The starting design is an antibody Fv set against a bacterial rhodanese-related sulfurtransferase, with its heavy-chain loops resting mostly on the target's strands. The structures and the direction of every change in binding are computed, and none has been confirmed by measurement.

Target, possibly one domain of the protein: MQLIEWMQEWVAKNCNGDWEHNQNFTITTIDNPGWSITVNLVDTDLEEKLFTTIDYDKSETDWYYCRVKNGRFEADGGVRNLVDMIHVFIKWAES

Starting design: VH: QVQLQQWGAGLLKPSETLSLTCGVYGESFHRKIWSWVRQPPGKRLEWIGEISLSGRVDYHPSLKSRVTISLDMSKNQFSLNLTSVTAADTAVYFCARLVHYRIGDNAPWGQGTLVTVSS VL: DIQMTQSPSFVSASVGDRVTITCRASQGINNDVAWYQQKPGKAPKLVIYAASNLQSGVPSRFSGSGSGTEFTLTISSLQPEDFATYYCQHDLGNPSFGQGTKLEIK

Computed backbone of the complex, before any changes:
């Protein structure tokens, strides 16, 4: 539950009367199968923070791709890679 | 090895819709970002846009009102539609996986399709 | 948008010559630069990625260097098969390409 609590606190920190009124932190399944994470970074403490793209591709069932583009953190990954992608976001946000 | 093969009509009249399809052959389609690039005669390569596995698209700002890129996961294909073509859209069109930071082993390109817009 | 400006636009050189092509980004892009070779009627072929890494199967006479805003491609001893047009590309944000450098061999 540490990951969930971290995400909850990060979302809470970025609520400023404007940011929270969109779909700004989305976790969903994708037709691959797998998971997708999208985080709107505009008007957050991460907006200008550089991110090094990650392309991890070990197998059909163990992969994820993470980037920052157009004011969004975007991650896609395999069905067992949701936690990996969340760790990538957290590690980046705290670096 | 990943290979790209593209097809679609190469001769259009003004105002028609350009429609091209790219088939991805190999085992990496489901885990990558796929792009369309064009090259007008004698001019530089111009990135059109890209699509991710989740269906996220990004388009060149000058084209985004006319362009649609889409996936067909069941066929391992992605496509380009460009509406309301003019002579300025005459170019060779390529599907590709462009090089991203630190990925260097495989950046496949399709064979190219000459699209000519005439009256 | 980050713009890539190449120089020179044309090079005329002899077999065995050393050729250097420069690409300048309108803002810093770290080492997020690739170099492509394109022959007439063909799709571009990757030569260098991440500013300085030689793509597999590319002869060692090709090398790349640079970071930030200035990048170079060098061919140390020009061969007949090297005449082509060369493009730099960045992938920070929306990708874009330089205008190209046409290399002609006598």
């Amino acid at each position: 539950m540490q990951l969930i609590e971290w995400m909850q606190e990060w979302v809470a920190k970025n609520c400023n009367g404007d940011w929270e009124h969109n779909q700004n932190f989305t976790i969903t399944t994708i037709d691959n199968p797998g998971w997708s994470i999208t985080v709107n970074l505009v008007d957050t403490d991460l907006e200008e923070k550089l991110f090094t793209t990650i392309d991890y591709d070990k197998s059909e069932t163990d992969w994820y791709y993470c980037r920052v583009k157009n004011g969004r953190f975007e991650a896609d990954g395999g069905v067992r890679n949701l936690v990996d992608m969340i760790h990538v976001f957290i590690k980046w946000a705290e670096s | 090895q990943v290979q790209l093969q593209q097809w679609g009509a190469g001769l259009l009249k003004p105002s028609e819709t350009l429609s091209l399809t790219c088939g991805v052959y190999g085992e990496s389609f489901h885990r990558k970002i796929w792009s369309w690039v064009r090259q007008p005669p004698g001019k530089r390569l111009e990135w059109i846009g890209e699509i991710s596995l989740s269906g996220r698209v990004d388009y060149h700002p000058s084209l985004k009102s006319r362009v649609t890129i889409s996936l067909d996961m069941s066929k391992n294909q992605f496509s380009l539609n460009l509406t309301s073509v003019t002579a300025a859209d005459t170019a060779v069109y390529f599907c590709a996986r462009l090089v991203h930071y630190r990925i260097g082993d495989n950046a496949p390109w399709g064979q190219g399709t000459l699209v000519t817009v005439s009256s | 948008d980050i713009q890539m400006t190449q120089s020179p636009s044309f090079v005329s050189a002899s077999v065995g010559d050393r050729v250097t092509i420069t690409c300048r980004a309108s803002q810093g892009i770290n080492n997020d630069v690739a170099w492509y070779q394109q022959k007439p009627g063909k799709a571009p072929k990757l030569v260098i990625y991440a500013a300085s890494n030689l793509q597999s199967g590319v002869p060692s006479r090709f090398s790349g260097s640079g970071s930030g805003t200035e990048f170079t491609l060098t061919i140390s001893s020009l061969q007949p098969e090297d005449f082509a047009t060369y493009y730099c590309q960045h992938d920070l944000g929306n990708p874009s390409f330089g205008q190209g450098t046409k290399l002609e061999i006598k």

Binder residues are marked HC (heavy chain) or LC (light chain), unmarked residues are the target's, and numbering runs sequentially along each chain. In CDR-H1, HC R31 and HC K32 pair with the acidic group D55, D57 and E60, while HC I33 lies against Y65. In CDR-H2, HC E50 and HC D58 face R67 and K69, and HC S54 and HC R56 reach D76. In CDR-H3, HC Y101 rests on T52 and HC I103 on D55. Each trial alters the running best, initially this design.

Problem 1. Do HC K32R, HC D58E and HC Y101R render the binder less effective at binding the target?

Solution. Yes, less effective by prediction. Originally, HC K32 forms salt bridges with D55 and D57, HC D58 with R67, K69 and R72, and HC Y101 touches T52. The variant cannot be placed reliably on the target, so no new contacts are available to explain the loss. The starting design stays.

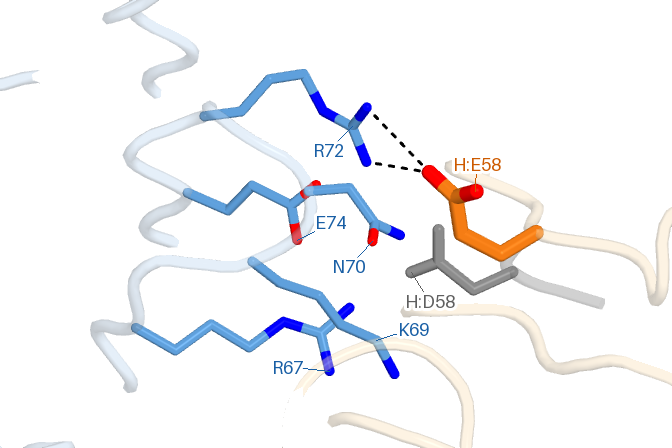
HC D58E near R67, K69, N70 and R72, with the old side chain gray, the new one orange and target residues blue. These views use one predicted model apiece and draw its polar contacts as dashes; only those that persist from model to model count as bonds in the text.

Problem 2. Are HC L53P and HC H100T together positive, negative or null for affinity?

Solution. Positive, the prediction says, and both are carried forward. HC L53 only grazes N32, whereas the proline makes a backbone hydrogen bond to it and nestles against W63 and D76. Neighboring HC S54 gains a backbone hydrogen bond to D76. HC H100T gives up a faint touch on Y65. Proline may hold CDR-H2 in a better-fitting shape, though the two replacements are not tested separately.

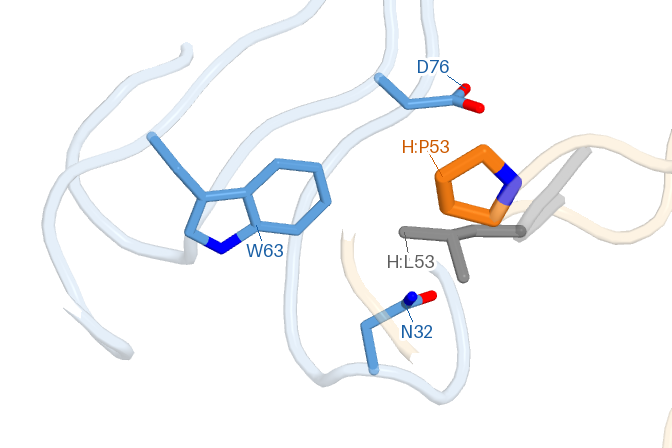
HC L53P with N32, W63 and D76.

Problem 3. Do HC I33V, HC G55R and LC N30L weaken the interaction between binder and target?

Solution. No, the modelled interaction tightens, and all three join the running best. The smaller HC V33 lets go of R67 but keeps Y65. Two previously idle positions find partners: HC R55 forms a salt bridge with D31, and LC L30 makes a hydrophobic contact with L50. Either addition could contribute.

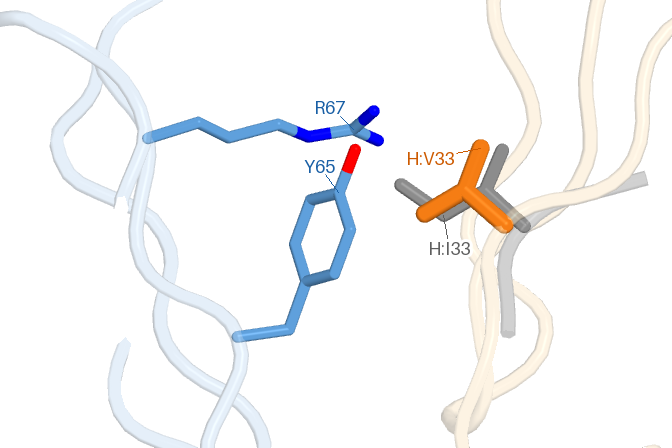
HC I33V beside Y65 and R67.

Problem 4. Do HC R31T and LC G93L cost us anything in binding?

Solution. Yes, much predicted binding is lost, and the pair is dropped. HC R31 lies along D57, E60 and W63, forming a salt bridge with D57. Threonine keeps W63 but offers D57 only a neutral hydrogen bond and misses E60. LC L93 brushes V68 and K69 just as glycine does, so the arginine's lost charge and reach are the likelier cause.

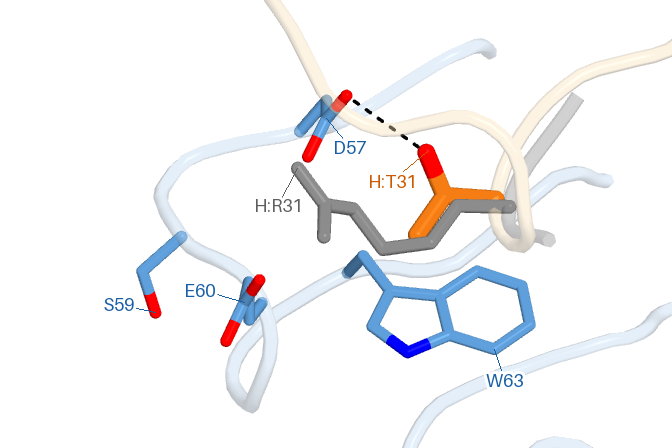
HC R31T with D57, S59, E60 and W63.

Problem 5. Do HC S28L, LC L30H and LC N94F make the binder less effective?

Solution. Yes, it is predicted to be far less effective, so none is kept. HC S28L removes a hydrogen bond to D57, LC N94F removes those to K69 and N70, and LC L30H abandons L50. Each seems mismatched, with nonpolar side chains facing polar partners and a polar one facing leucine.

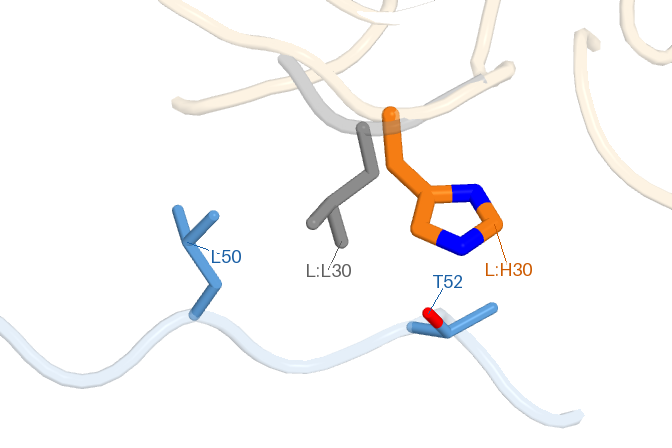
LC L30H near L50 and T52.

Problem 6. How do HC V33E and HC I103V rate for affinity: positive, negative or null?

Solution. Null, most likely, as computed. HC E33 still leans on Y65 and adds a hydrogen bond to it and a salt bridge with R67. HC V103 touches D55, where the isoleucine no longer holds a steady contact. The cost of stripping water from glutamate may cancel these gains. The running best is unchanged.

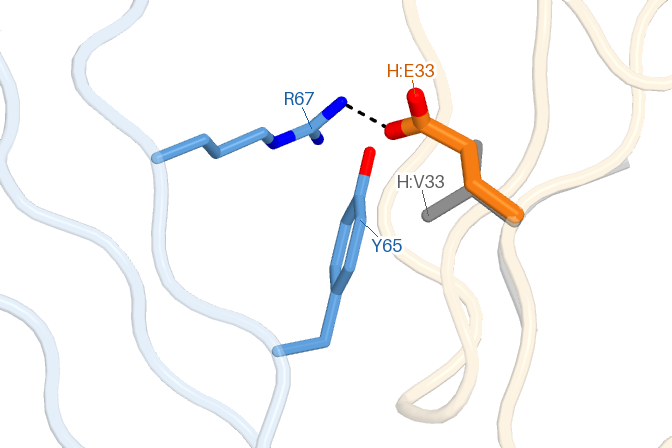
HC V33E beside Y65 and R67.

Problem 7. Do HC R56K and HC D58P weaken the interaction?

Solution. Yes, they weaken the predicted interaction and are set aside. HC K56 retains S36, E74 and D76 but lacks arginine's hydrogen bonds to T38 and the I37 backbone. HC P58 merely rests on K69, without the aspartate's salt bridges or its bond to N70, and LC N94 loses its hydrogen bond to K69. Both polar networks thin out, and either may be responsible.

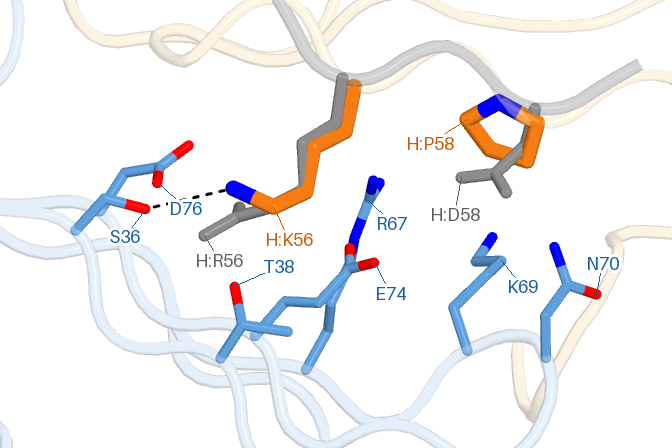
HC R56K and HC D58P among S36, T38, R67, K69, N70, E74 and D76.

Problem 8. Is there a cost in binding to HC R31I with LC L92A?

Solution. Yes, computed binding falls, and neither is retained. HC I31 still lies against D57 and W63 but cannot form a salt bridge and loses E60. LC A92 no longer holds L50 as the leucine does. Lost charge pairing and lost hydrophobic contact are both plausible causes.

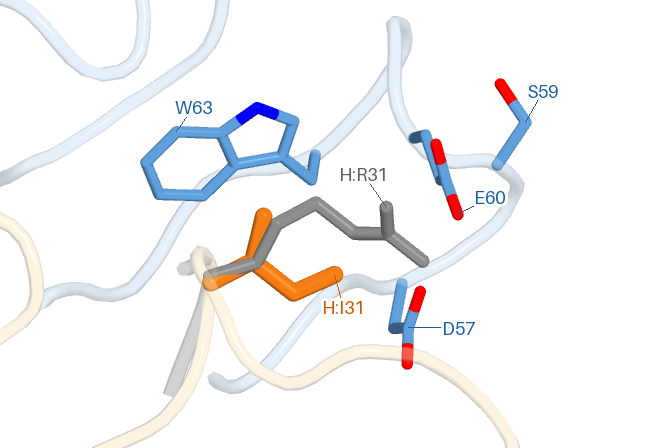
HC R31I with D57, S59, E60 and W63.

Problem 9. Do HC T100Y and LC G28L leave the binder less effective?

Solution. Yes, far less effective in the prediction, so the running best stands. HC T100 has no steady partner, and tyrosine only skims T53. LC G28L loses a marginal touch on L50. These small contact changes do not explain so large a drop.

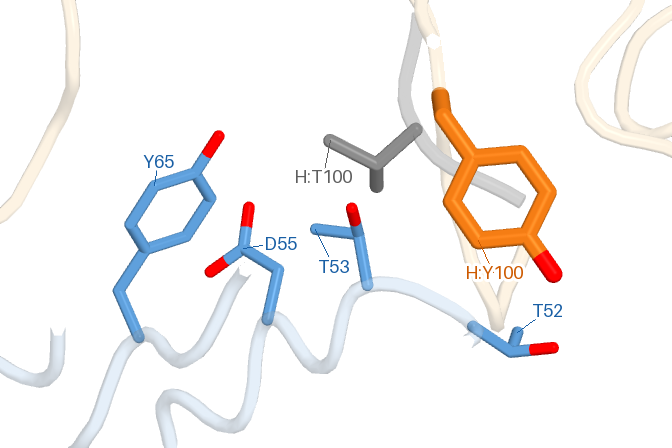
HC T100Y near T52, T53, D55 and Y65.

Problem 10. Would you rate HC S52R with HC T100R as positive, negative or null for affinity?

Solution. Strongly negative, by prediction, and both are discarded. HC S52R trades a hydrogen bond to D76 for a salt bridge with E74, while HC R56 loses its contact with E74. HC R100 gains packing and a hydrogen bond with Y65. However, both new arginines sit near R67, and repulsion probably outweighs what they add.

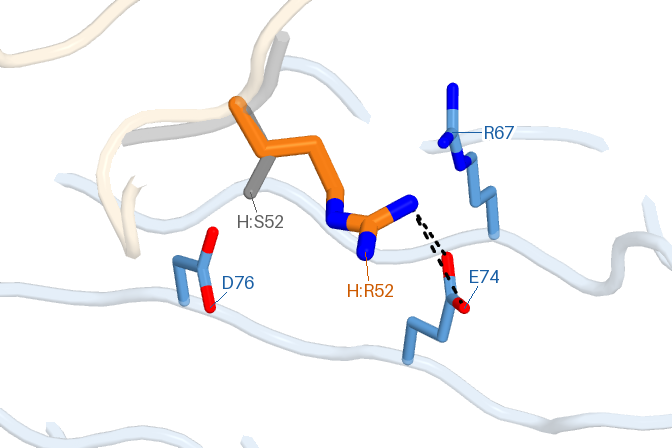
HC S52R with R67, E74 and D76.

Problem 11. Do HC D58A, HC I103V and LC G93S loosen the interaction?

Solution. Yes, the modelled interaction weakens, and none is adopted. HC D58A gives up salt bridges with R67, K69 and R72 and a hydrogen bond to N70. LC S93 gains a backbone hydrogen bond to K69, but LC N94 loses its own bond there. HC position 103 has no steady contact either way. As in trial 7, the missing aspartate is a reasonable suspect.

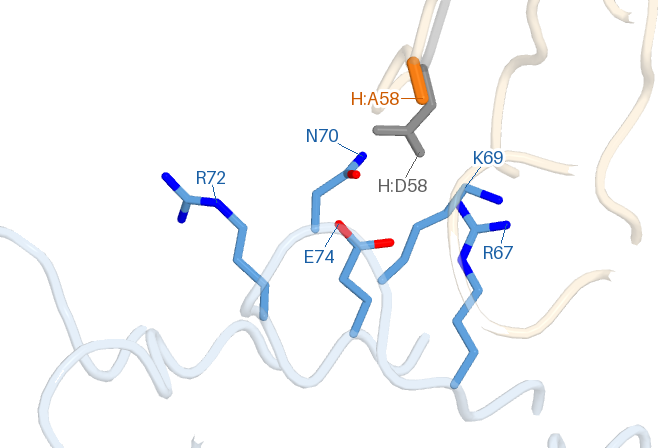
HC D58A facing R67, K69, N70 and R72.

Problem 12. Do HC K32Q, HC S52A and HC I103N cost us any binding?

Solution. Yes, binding is expected to fall, so the running best holds. HC K32Q exchanges salt bridges with D55 and D57 for a hydrogen bond to D57. HC S52A removes the hydroxyl that bonds to D76. HC position 103 stays unengaged, which points toward the first two replacements without separating them.

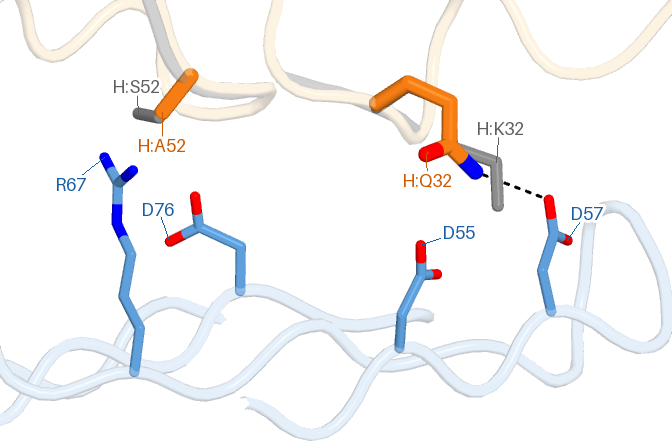
HC K32Q and HC S52A with D55, D57, R67 and D76.

Problem 13. Do HC K32Y, HC R56I and LC L30N render the binder less effective?

Solution. Yes, much less effective as computed, and all are dropped. HC Y32 hydrogen-bonds to D57 but lacks lysine's salt bridges. HC I56 keeps only E74, losing S36, I37, T38 and D76. Returning LC position 30 to asparagine leaves just a glancing contact with L50. The damage is probably spread over several patches.

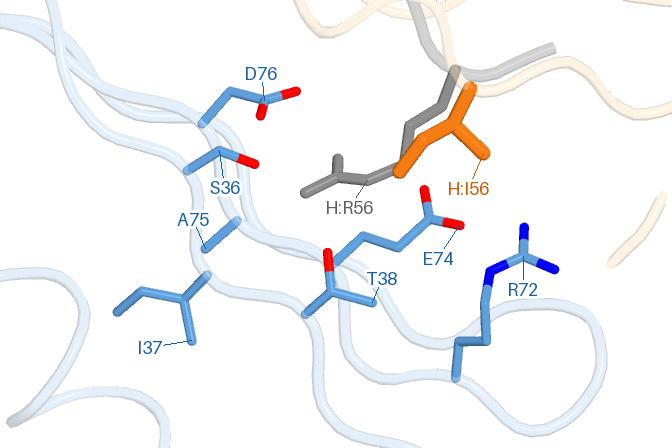
HC R56I among S36, I37, T38, E74 and D76.

Problem 14. Are HC E50K and HC R97N positive, negative or null for affinity?

Solution. Negative, by a wide predicted margin, and neither is kept. HC E50 pairs with R67 and K69, whereas lysine brings a like charge up to R67. HC D58 also loses its hydrogen bond to N70. HC R97 has no steady contact here and asparagine scarcely reaches D55, so the charge reversal is the likelier cause.

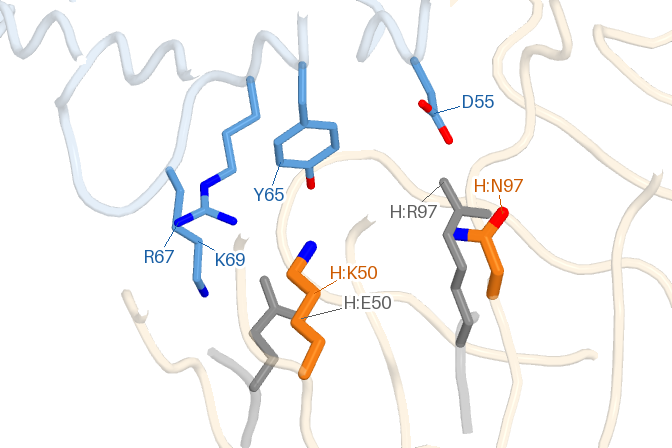
HC E50K and HC R97N with D55, Y65, R67 and K69.

Problem 15. Do HC Y101A and HC R102T weaken the interaction?

Solution. No, the predicted interaction tightens, and both enter the running best. HC Y101A surrenders most of its contact with T52. HC R102 has no steady partner, but threonine hydrogen-bonds to the backbone of T53 and D55. A short polar side chain seems to suit this strand, and removing the adjacent ring may help it approach.

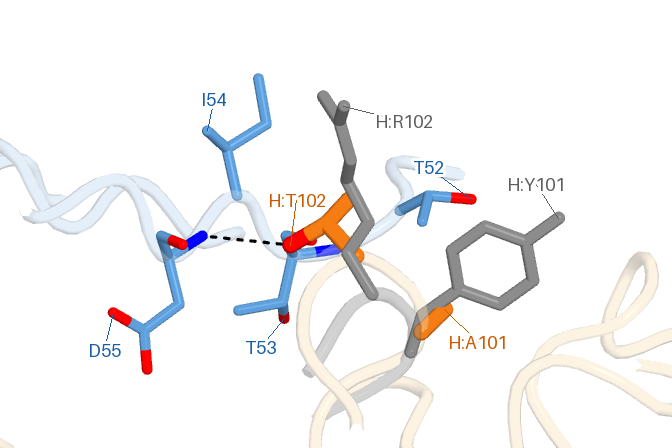
HC Y101A and HC R102T along T52, T53, I54 and D55.

Problem 16. Do HC R31T, LC L92N and LC N94F cost anything in binding?

Solution. Yes, the computed loss is large, and none is carried forward. HC R31T replaces salt bridges with D57 and E60 by a hydrogen bond to D57. LC L92N loosens the contact with L50, and LC N94F forfeits a hydrogen bond to K69. HC K32 and HC R56 also lose salt bridges with D55 and D76 respectively, suggesting a wider disturbance.

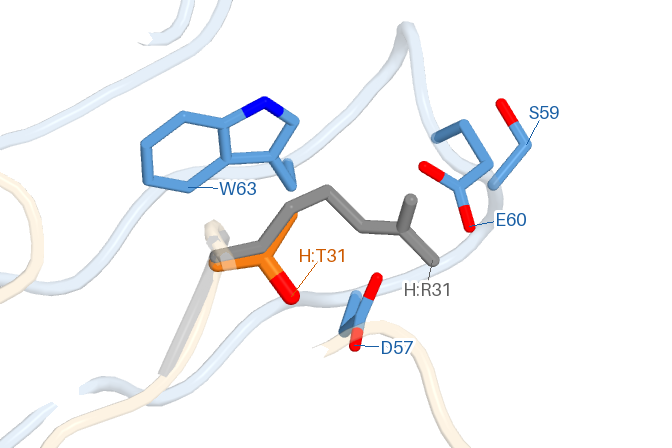
HC R31T beside D57, S59, E60 and W63.

The overall best comes from trial 15 and is predicted to bind far better than the start, with a confidently modelled interface. It carries HC I33V, HC L53P, HC G55R, HC H100T, HC Y101A, HC R102T and LC N30L.

Final design: VH: QVQLQQWGAGLLKPSETLSLTCGVYGESFHRKVWSWVRQPPGKRLEWIGEISPSRRVDYHPSLKSRVTISLDMSKNQFSLNLTSVTAADTAVYFCARLVTATIGDNAPWGQGTLVTVSS VL: DIQMTQSPSFVSASVGDRVTITCRASQGILNDVAWYQQKPGKAPKLVIYAASNLQSGVPSRFSGSGSGTEFTLTISSLQPEDFATYYCQHDLGNPSFGQGTKLEIK

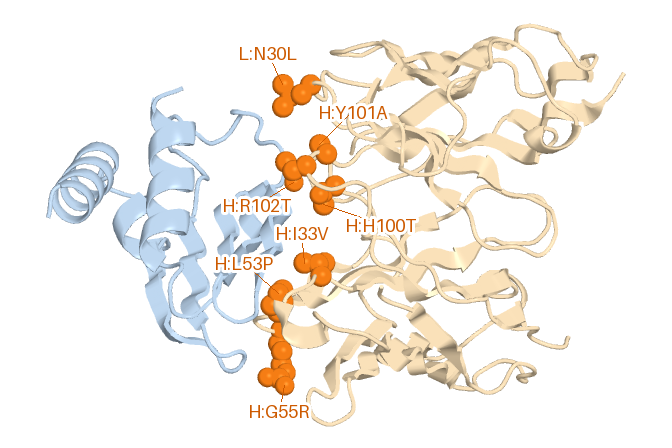
The whole final complex, with the target pale blue, the binder pale orange and side chains that differ from the start as orange spheres.

Because every trial combines replacements, preferences at single positions are inferences. Above all, the predictions favor matching the target's charged patches. Its acidic residues call for long, positive side chains: HC R31 and HC K32 at D55, D57 and E60, HC R55 at D31, and HC R56 at D76, where arginine also bonds to S36 and T38. The basic R67 and K69 call for the carboxylates of HC E50 and HC D58.

Around these, the predictions favor HC P53 against W63, HC V33 against Y65, and LC L30 and LC L92 on L50. Small polar side chains supply hydrogen bonds: HC S28 to D57, HC S52 and HC S54 to D76, HC T102 to the backbone of T53 and D55, and LC N94 to K69. They argue against neutralizing or reversing the charge pairs, bringing positive charge near R67, placing bulky residues at HC position 100, making the small hydrogen-bonding residues nonpolar, and swapping the leucines on L50 for smaller or polar residues.